Editing a nanobody against an ABM domain protein

An aspartate on a helix sits at the centre of this site, with the nanobody's CDR3 gathered around it and the edge of a strand close by. The target is an ABM domain-containing protein from Alphaproteobacteria. Every structure and binding outcome here is computed, and none has been measured.

The target sequence is: MITRYAIFEGEISDDQRHNFEAAVLQRLLPAVRKLPGLNSAAVSFARRRDPGAPGIVMFLVTTYPDLASVDVATQAPQRKAAQQVTDAIFAEFATCTIHHHVTETRELRR

The starting nanobody is: QVQLVESGGGSVQAGGSLRLSCAASGSTQRPLAMAWFRQAPGKGREGVAVIYKGAYYADAVKGRFTISQDNAKNTLYLQMNSLKPEDTAMYYCAATFFVTEGEDLLSPDFYSYWGQGTQVTVSS

Here is the predicted structure of the unmutated complex.
Amino acid sequence: MITRYAIFEGEISDDQRHNFEAAVLQRLLPAVRKLPGLNSAAVSFARRRDPGAPGIVMFLVTTYPDLASVDVATQAPQRKAAQQVTDAIFAEFATCTIHHHVTETRELRR
Amino acid sequence: QVQLVESGGGSVQAGGSLRLSCAASGSTQRPLAMAWFRQAPGKGREGVAVIYKGAYYADAVKGRFTISQDNAKNTLYLQMNSLKPEDTAMYYCAATFFVTEGEDLLSPDFYSYWGQGTQVTVSS
């Protein structure tokens, strides 16, 4: 299983956090789910971090059957719509830098 | 509701100078990156200068153009010196509120907000 992490490093004021998280769930996740080739999409909002850890506000986590499916999703025209939604949310609530890790997820079940 | 409004365009002889301005409004946050692009007739939109953690320039304008911003006025500037006829184009202001590391911010693909443009004409 291939997992892509979009890692959002930035700042959100505490009084905007609820509204930001609602906007991500109501607008960004649906736009991401329209991307071709993915199995699933989820978001993890930061709650705690170790002292000295990067100021990551959220992880957008998408899964794919293989690396070729990641390329299909990231090159699709639906990516532009997701970018525009991201810009609109961040114009209101936050500014972030984003970087990506494409990983192989291996799960050992008993 | 993010709005970008350019001004300062006009006609000038080669070797002259112009200063472009871009007023940003309609957002709670300040853009993380702002840029100037230009488009000559029959050509694609090309990056000119970017402000993101620092100033970056297309090779064709290095040493002649200076990008700057006044955060108190939410205004982006482009000082254009030693203008050439090949600088003739419609100049656009662009902004984004997030940046993906490693992406070329001189590419128009990474900006969601654009002004309507201001014309710069440089005669020989």
């Amino acid at each position: 299983m291939i997992t892509r992490y979009a890692i959002f490093e930035g700042e959100i004021s505490d009084d905007q956090r609820h509204n930001f998280e609602a906007a991500v769930l109501q607008r960004l996740l649906p736009a991401v789910r329209k991307l071709p080739g993915l199995n699933s999409a989820a978001v993890s909002f930061a709650r705690r971090r170790d002292p000295g850890a990067p100021g990551i506000v959220m992880f957008l986590v998408t899964t794919y059957p293989d690396l070729a499916s990641v390329d299909v999703a990231t090159q699709a025209p639906q990516r532009k719509a997701a970018q525009q939604v991201t810009d609109a949310i961040f114009a209101e609530f936050a500014t972030c830098t984003i970087h990506h890790h494409v990983t192989e997820t291996r799960e050992l079940r008993r | 509701q993010v709005q970008l409004v350019e001004s300062g365009g006009g006609s000038v002889q080669a070797g002259g100078s112009l200063r472009l301005s871009c007023a940003a409004s309609g957002s709670t946050q300040r853009p993380l990156a702002m840029a100037w692009f230009r488009q000559a007739p029959g050509k694609g939109r090309e990056g000119v200068a970017v402000i993101y953690k620092g100033a970056y320039y297309a090779d064709a304008v290095k040493g002649r153009f200076t990008i700057s911003q006044d955060n108190a006025k939410n205004t982006l500037y482009l000082q254009m010196n030693s203008l050439k006829p090949e600088d003739t184009a419609m100049y656009y202001c662009a902004a984004t509120f997030f940046v993906t590391e490693g992406e070329d911010l001189l590419s128009p693909d990474f900006y969601s907000y654009w002004g309507q443009g201001t014309q710069v004409t440089v005669s020989s």

Numbering runs sequentially along each chain, not by an antibody scheme. The aspartate is target D87, which hydrogen bonds to binder T96, S112 and the backbone of F97. Binder F97, F98 and Y113 lie against the same helix, while V99 and E101 pair their backbones with the target strand at C96 and I98. CDR1 covers target A91 through T95. Each round edits the baseline, meaning the best design so far.

The first round makes V99T/Y113Q, and predicted binding moves sharply downward. Binder V99 normally pairs with target C96 and I98, and binder Y113 rests on target D87 while bonding to the A88 backbone. The variant cannot be placed reliably. Both edits swap hydrophobic surface for polar groups, which may be the cost, but their effects cannot be separated.

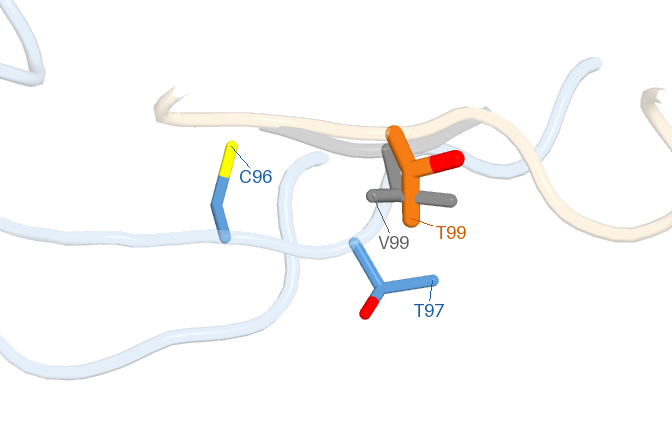
V99T beside target C96 and T97, with the old side chain in gray, the new one in orange and target residues in blue. Throughout, dashed lines are the polar contacts of just the one model drawn; the discussion ignores those that don't recur across predictions.

The P108E/Y111S variant shows essentially unchanged predicted binding and is not kept. Binder position 108 makes no lasting contact either way, and position 111 goes from grazing target Q83 to grazing D87. The backbone of binder S112 gains a hydrogen bond to target D87 as that of binder D109 loses its bond to target Q83. Both edited positions look peripheral.

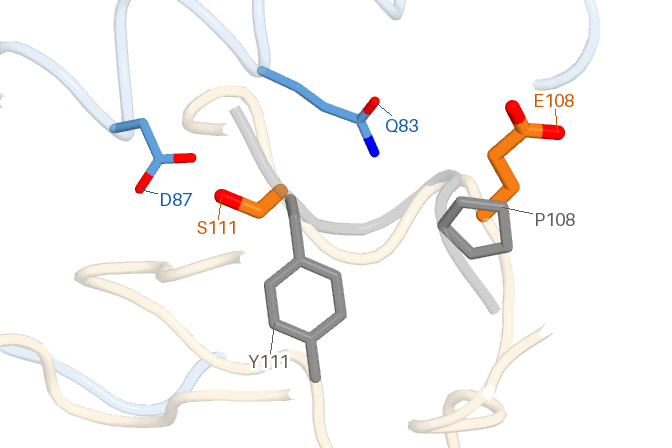
P108E and Y111S, with target Q83 and D87.

In the Y111N/Y113K variant, the binder's modelled hold is much weaker, and no dependable complex emerges. Binder Y111 only brushes target Q83 and has just tolerated serine, so suspicion falls on the loss of the Y113 ring over target D87. A lysine near an aspartate might look attractive, but there is no sign that the charge compensates.

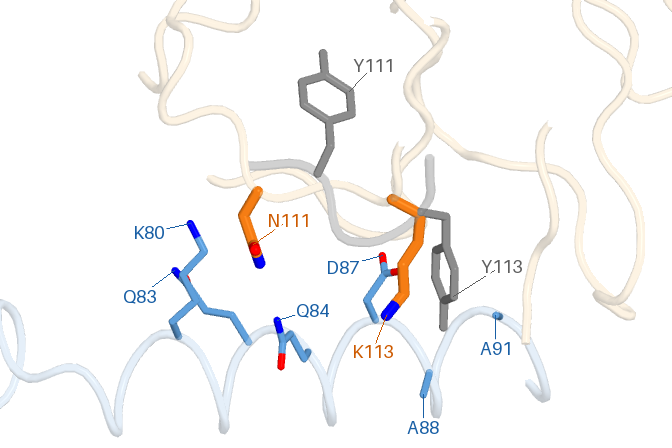
Y111N and Y113K, with target K80, Q83, Q84, D87, A88 and A91.

S27F/F97V is a large predicted loss for binding. In the baseline, binder S27 sits against target A91, and binder F97 spreads over target F90, A91 and T95. The variant has no settled placement. Valine may be too short to cover that patch, though the added bulk in CDR1 could also interfere.

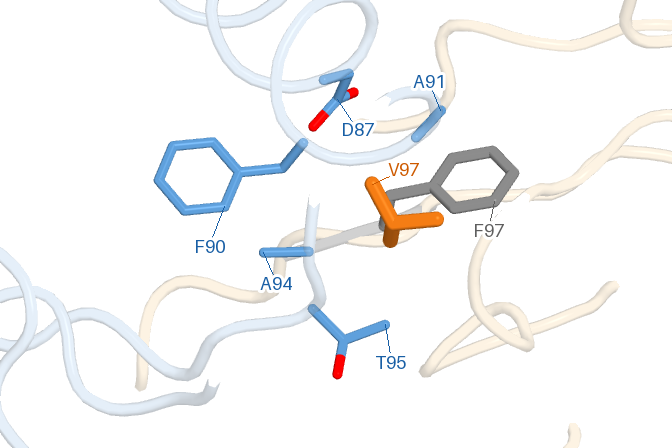
F97V among target D87, F90, A91, A94 and T95.

The binder with F97Y/T100D is predicted to underperform the baseline. Its tyrosine stays on target F90 and A91 but loses T95. Binder D100, replacing a threonine that made little contact, hydrogen bonds to target H100, and both it and binder E103 form salt bridges with target R79. Meanwhile, binder D109 and Y113 lose their bonds to target Q83 and A88, respectively. The new ion pairs apparently do not repay those losses.

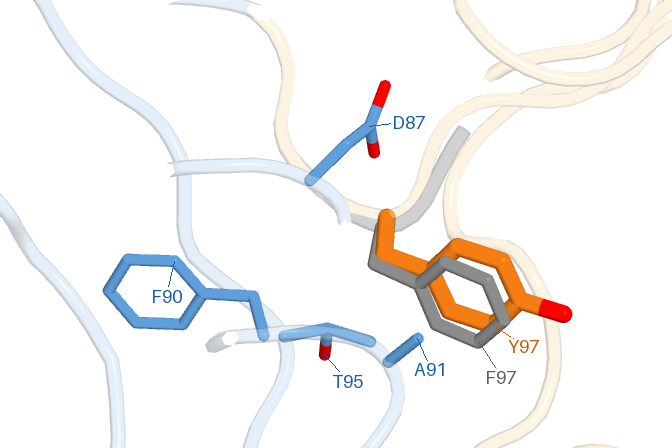
F97Y with target D87, F90, A91 and T95.

With F97L/T100V, the direction of computed binding is steeply downward, and the binder's position becomes uncertain. Binder T100 only skims target I98 and H100, and valine is about the same size. The likelier cause is leucine, which is hydrophobic but lacks the flat face that binder F97 lays on target F90 and A91.

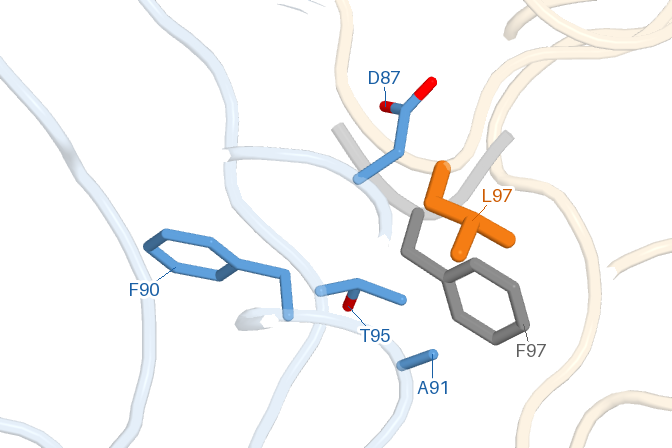
F97L beside target D87, F90, A91 and T95.

The T96N/V99F variant shows greatly reduced predicted binding and yields no trustworthy arrangement. Binder T96 supplies a hydrogen bond to target D87, and binder V99 pairs with the target strand. Asparagine changes the reach of the polar group, while phenylalanine replaces a compact, beta-branched residue well suited to strands. Either could upset the loop.

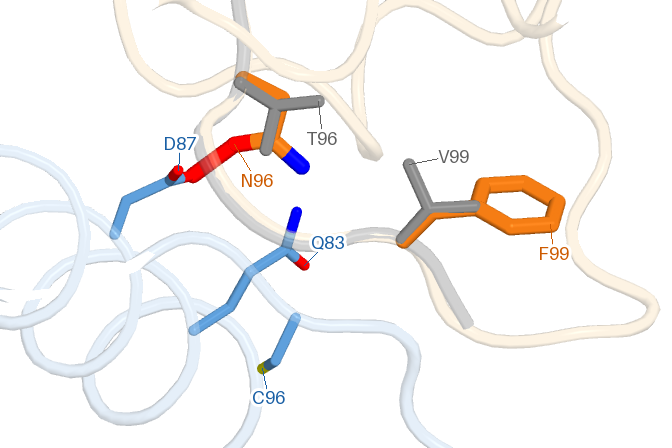
T96N and V99F, with target Q83, D87 and C96.

In the L32T/F97Y variant, the expected hold on the target is far weaker. Binder L32 and F97 both lean on target T95 in the baseline, and tyrosine lost that contact in the earlier F97Y/T100D round. Shortening the leucine too may leave T95 poorly covered, but the complex is too uncertain to confirm it.

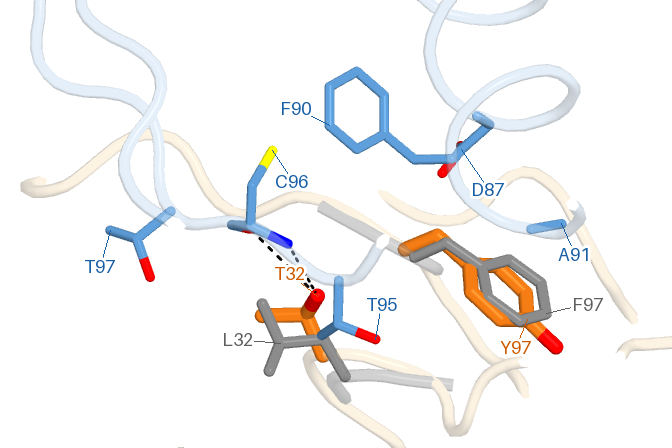
L32T and F97Y, with target F90, A91, T95, C96 and T97.

F97I/Y111S is a heavy loss for modelled binding, leaving no well-defined complex. Y111S was part of a neutral pair earlier, which points toward F97I. Isoleucine branches close to the backbone and probably cannot reproduce the ring's spread across target F90, A91 and T95.

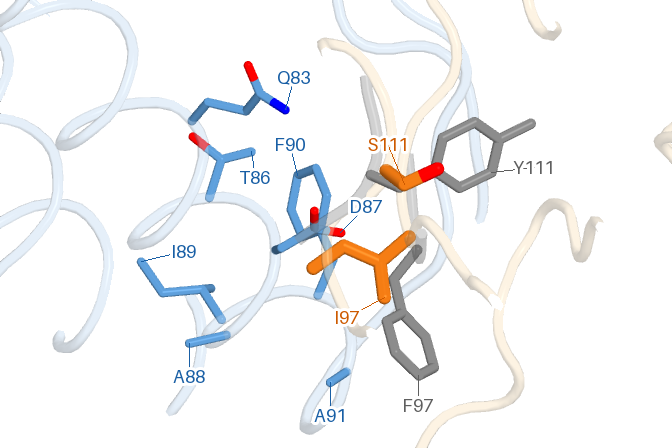
F97I and Y111S laid onto the earlier design's pose, with target Q83, D87, F90 and A91.

The binder with F97H/S112A falls far short of the baseline in predicted binding and cannot be positioned with confidence. Histidine offers target F90 and A91 a smaller, more polar ring, and alanine removes the hydroxyl that binder S112 gives to target D87. Each is a plausible cause.

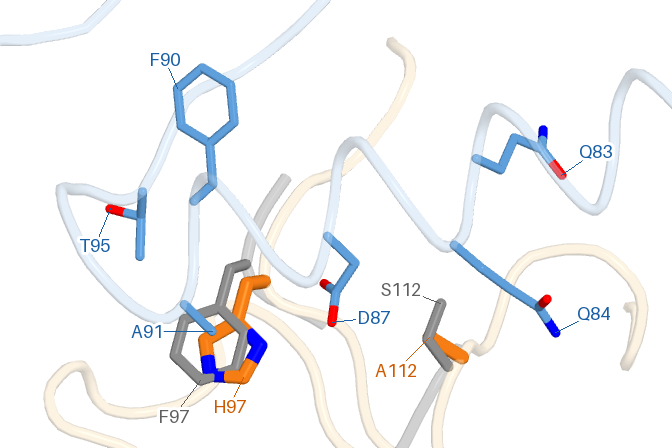
F97H and S112A, with target Q84, D87, F90 and A91.

T28S/L32N sends predicted binding downward. Binder N32 still touches target T95 and adds a hydrogen bond to the C96 backbone, and binder Y52 gains a bond to target T97. However, binder S28 retains only a glancing contact, where threonine had a backbone bond to target A91 and packing against E92. That loosening, or the cost of taking an amide out of water, may outweigh the additions.

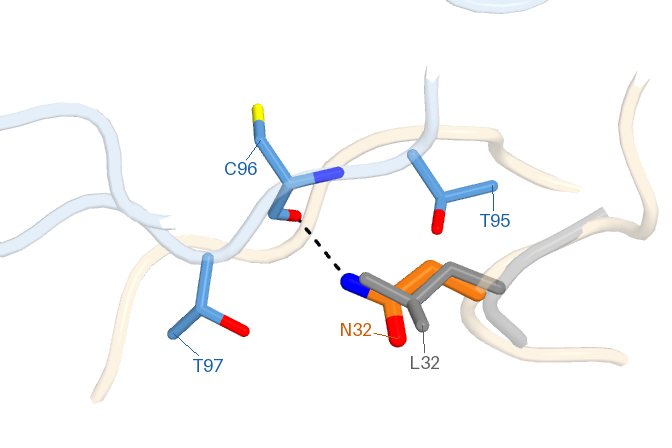
L32N beside target T95, C96 and T97.

The L32I/T100I variant shows improved predicted binding. Binder I32 keeps the contact with target T95 and extends it to C96, while binder I100 settles against target H100, which threonine hardly reached. Both add nonpolar packing along the strand, perhaps sheltering its backbone hydrogen bonds, and neither can take the credit alone. Both enter the baseline.

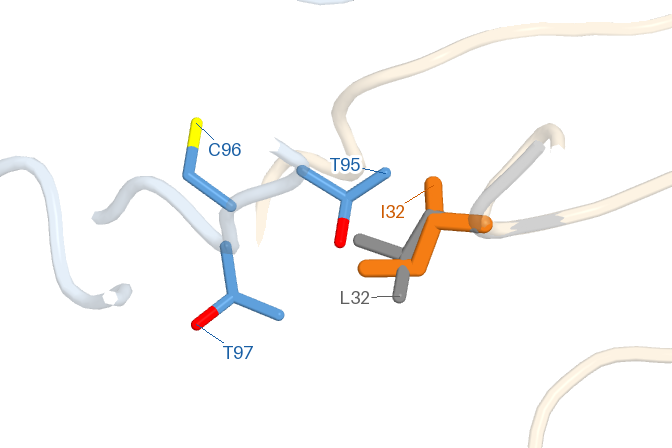
L32I beside target T95, C96 and T97.

In the F97L/F110Y variant, the computed hold is much weaker, with no reliable binding geometry. In this baseline, binder F97 covers target F90 and A91 and bonds through its backbone to D87 and C96, whereas binder F110 merely grazes target Q83. Leucine has now fared badly with different partners, strengthening the inference that the ring matters.

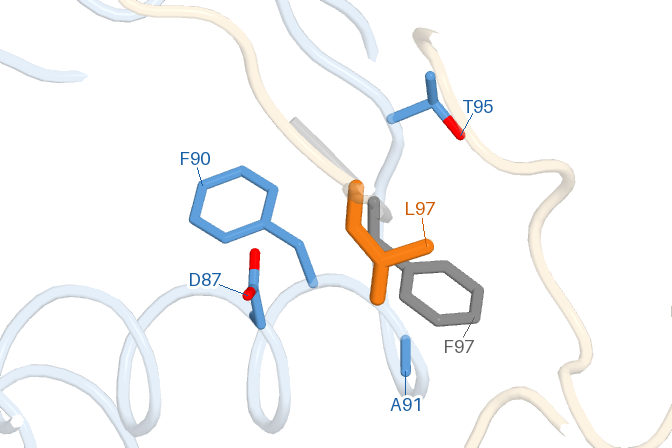
F97L with target D87, F90, A91 and T95.

Y111E/S112D is a large loss for predicted binding. Binder Y111 has little contact, but binder S112 hydrogen bonds to target D87, so the edits replace a donor with a carboxylate and add another next door. Repulsion from D87 is the natural reading, although there is no credible complex in which to check it.

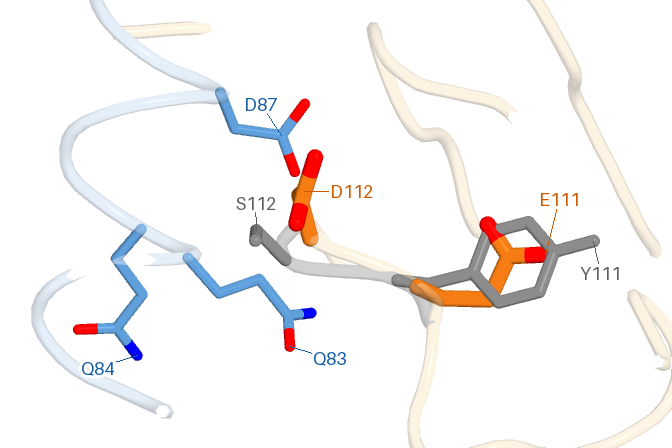
Y111E and S112D laid onto the earlier design's pose, with target Q83, Q84 and D87.

The binder with S27H/R30G is predicted to trail the baseline by a wide margin. Binder H27 scarcely meets target A91, where serine had packed, and binder Q29 loses both its backbone bond and its packing there. Binder T28 does gain a bond to the target E92 backbone. Position 30 stays marginal to target T95, but glycine may loosen CDR1, and histidine may fit the helix end poorly.

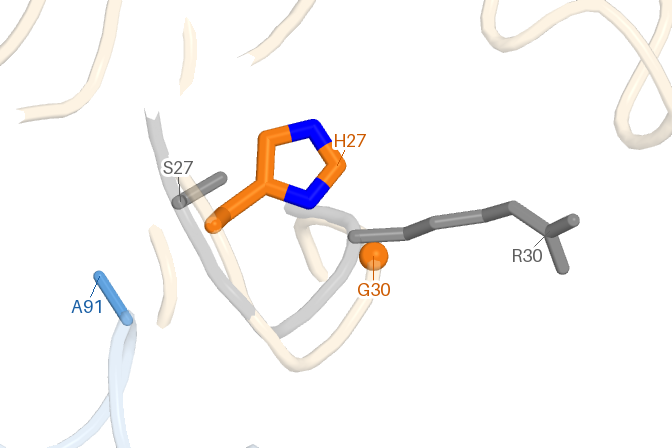
S27H and R30G, with target A91.

For F97W/F98I, the direction of predicted binding is upward. Binder W97 keeps its backbone bonds and its contacts with target F90 and A91, and now also presses on D87. At binder position 98, isoleucine trades target Q83 for F90 while retaining target T86, C96 and I98. Binder S112 gains contact with target Q84. In CDR1, S27 swaps packing on target A91 for a bond to its backbone, and T28 largely lets go of target A91 and E92. A larger ring beside a smaller neighbour may fit better between helix and strand, and both edits are carried forward.

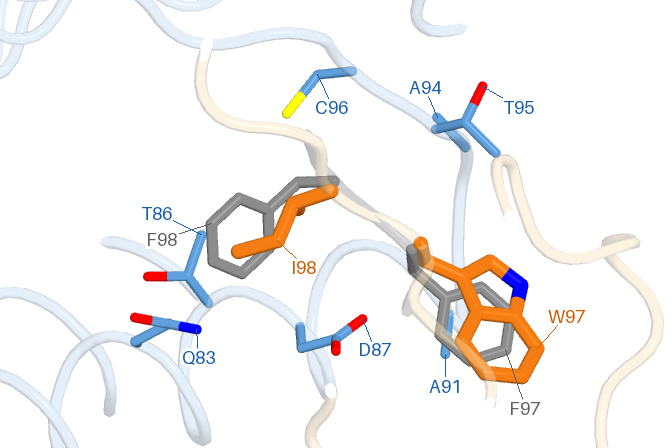
F97W and F98I, with target Q83, T86, D87, A91, T95 and C96.

The P31L/E101W variant shows sharply reduced binding in the prediction and finds no convincing placement. Binder P31 makes only slight contact with target T95 but may set the shape of CDR1. Binder E101 pairs with the backbone of target I98 and lies against H99, where tryptophan may be too bulky.

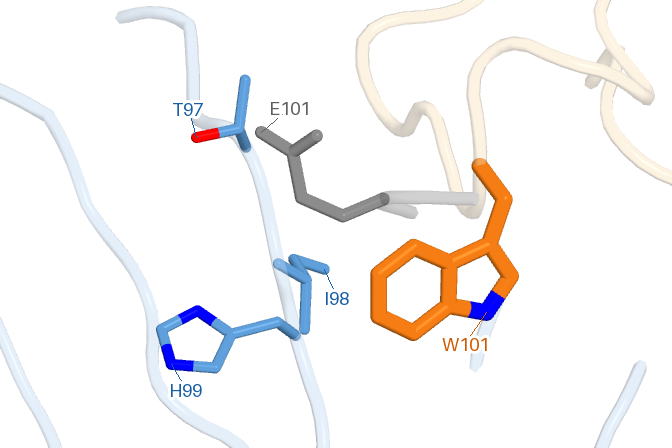
E101W laid onto the earlier design's pose, with target T97, I98 and H99.

In the I98F/S112T variant, the binder's predicted hold is far weaker. The restored phenylalanine regains target Q83 and loses F90, and binder W97 no longer packs against target D87. Binder T112 keeps serine's contacts, and CDR1 recovers its earlier ones with target A91. Crowding beside the tryptophan or from threonine's methyl is possible, but these modest shifts do not explain so large a drop.

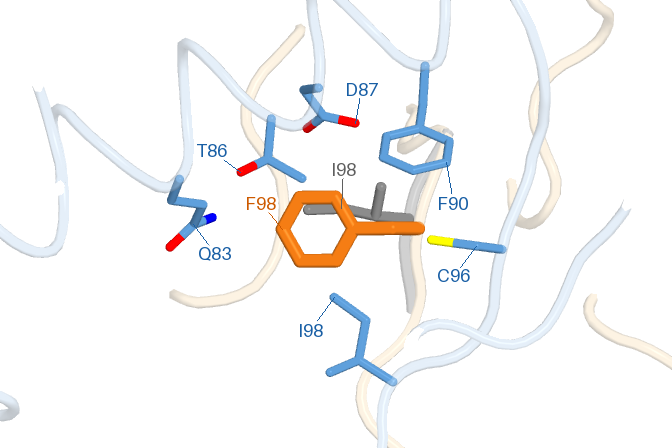
Binder I98F among target Q83, T86, D87, F90, C96 and I98.

The binder with T28P/Y113F is predicted to outbind the baseline, and both edits are kept. Binder F113 lies on target A88 as well as D87, while binder W97 shifts some packing from target D87 to T95. Binder P28, like the threonine it replaces, only skims the helix end. Losing the hydroxyl may seat the ring better, and proline may stiffen CDR1, but this round cannot distinguish the two.

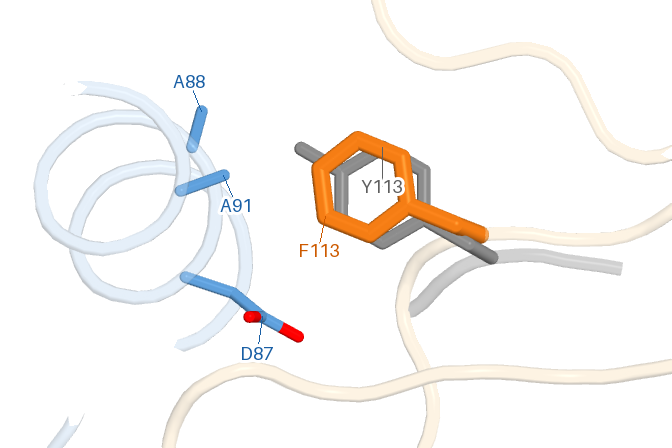
Y113F beside target D87, A88 and A91.

The best design overall carries T28P/L32I/F97W/F98I/T100I/Y113F. It is predicted to bind far better than the start, with a confidently modelled interface.

Its sequence is: QVQLVESGGGSVQAGGSLRLSCAASGSPQRPIAMAWFRQAPGKGREGVAVIYKGAYYADAVKGRFTISQDNAKNTLYLQMNSLKPEDTAMYYCAATWIVIEGEDLLSPDFYSFWGQGTQVTVSS

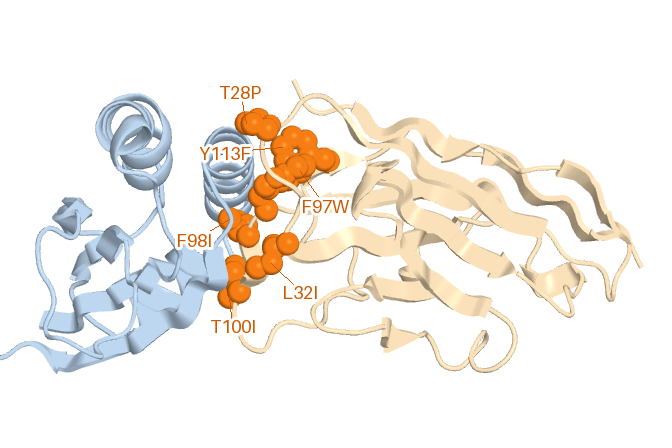
The whole final complex, with the target in pale blue, the binder in pale orange and side chains that differ from the start as orange spheres.

The predictions favor a binder whose CDR3 pairs with the target strand and lays hydrophobic side chains against the helix. Binder position 97 does best with a large aromatic over target F90 and A91, specifically tryptophan with isoleucine beside it at 98. Binder V99 and E101 maintain the strand pairing, with isoleucines at 32 and 100 packing alongside. Around target D87, the favored binder residues are the small hydroxyl donors T96 and S112 and a ring at 113, best as phenylalanine together with P28. Because the edits came in pairs, these are preferences for combinations.

The predictions argue against aliphatic or more polar replacements at binder 97, acidic residues facing target D87, loss of the ring at binder 113, and bulky substitutions at binder 99 or 101. Variants that add salt bridges or hydrogen bonds at the rim can still lose ground, whereas every predicted gain adds nonpolar contact while preserving the strand pairing and the hydrogen bonds to target D87.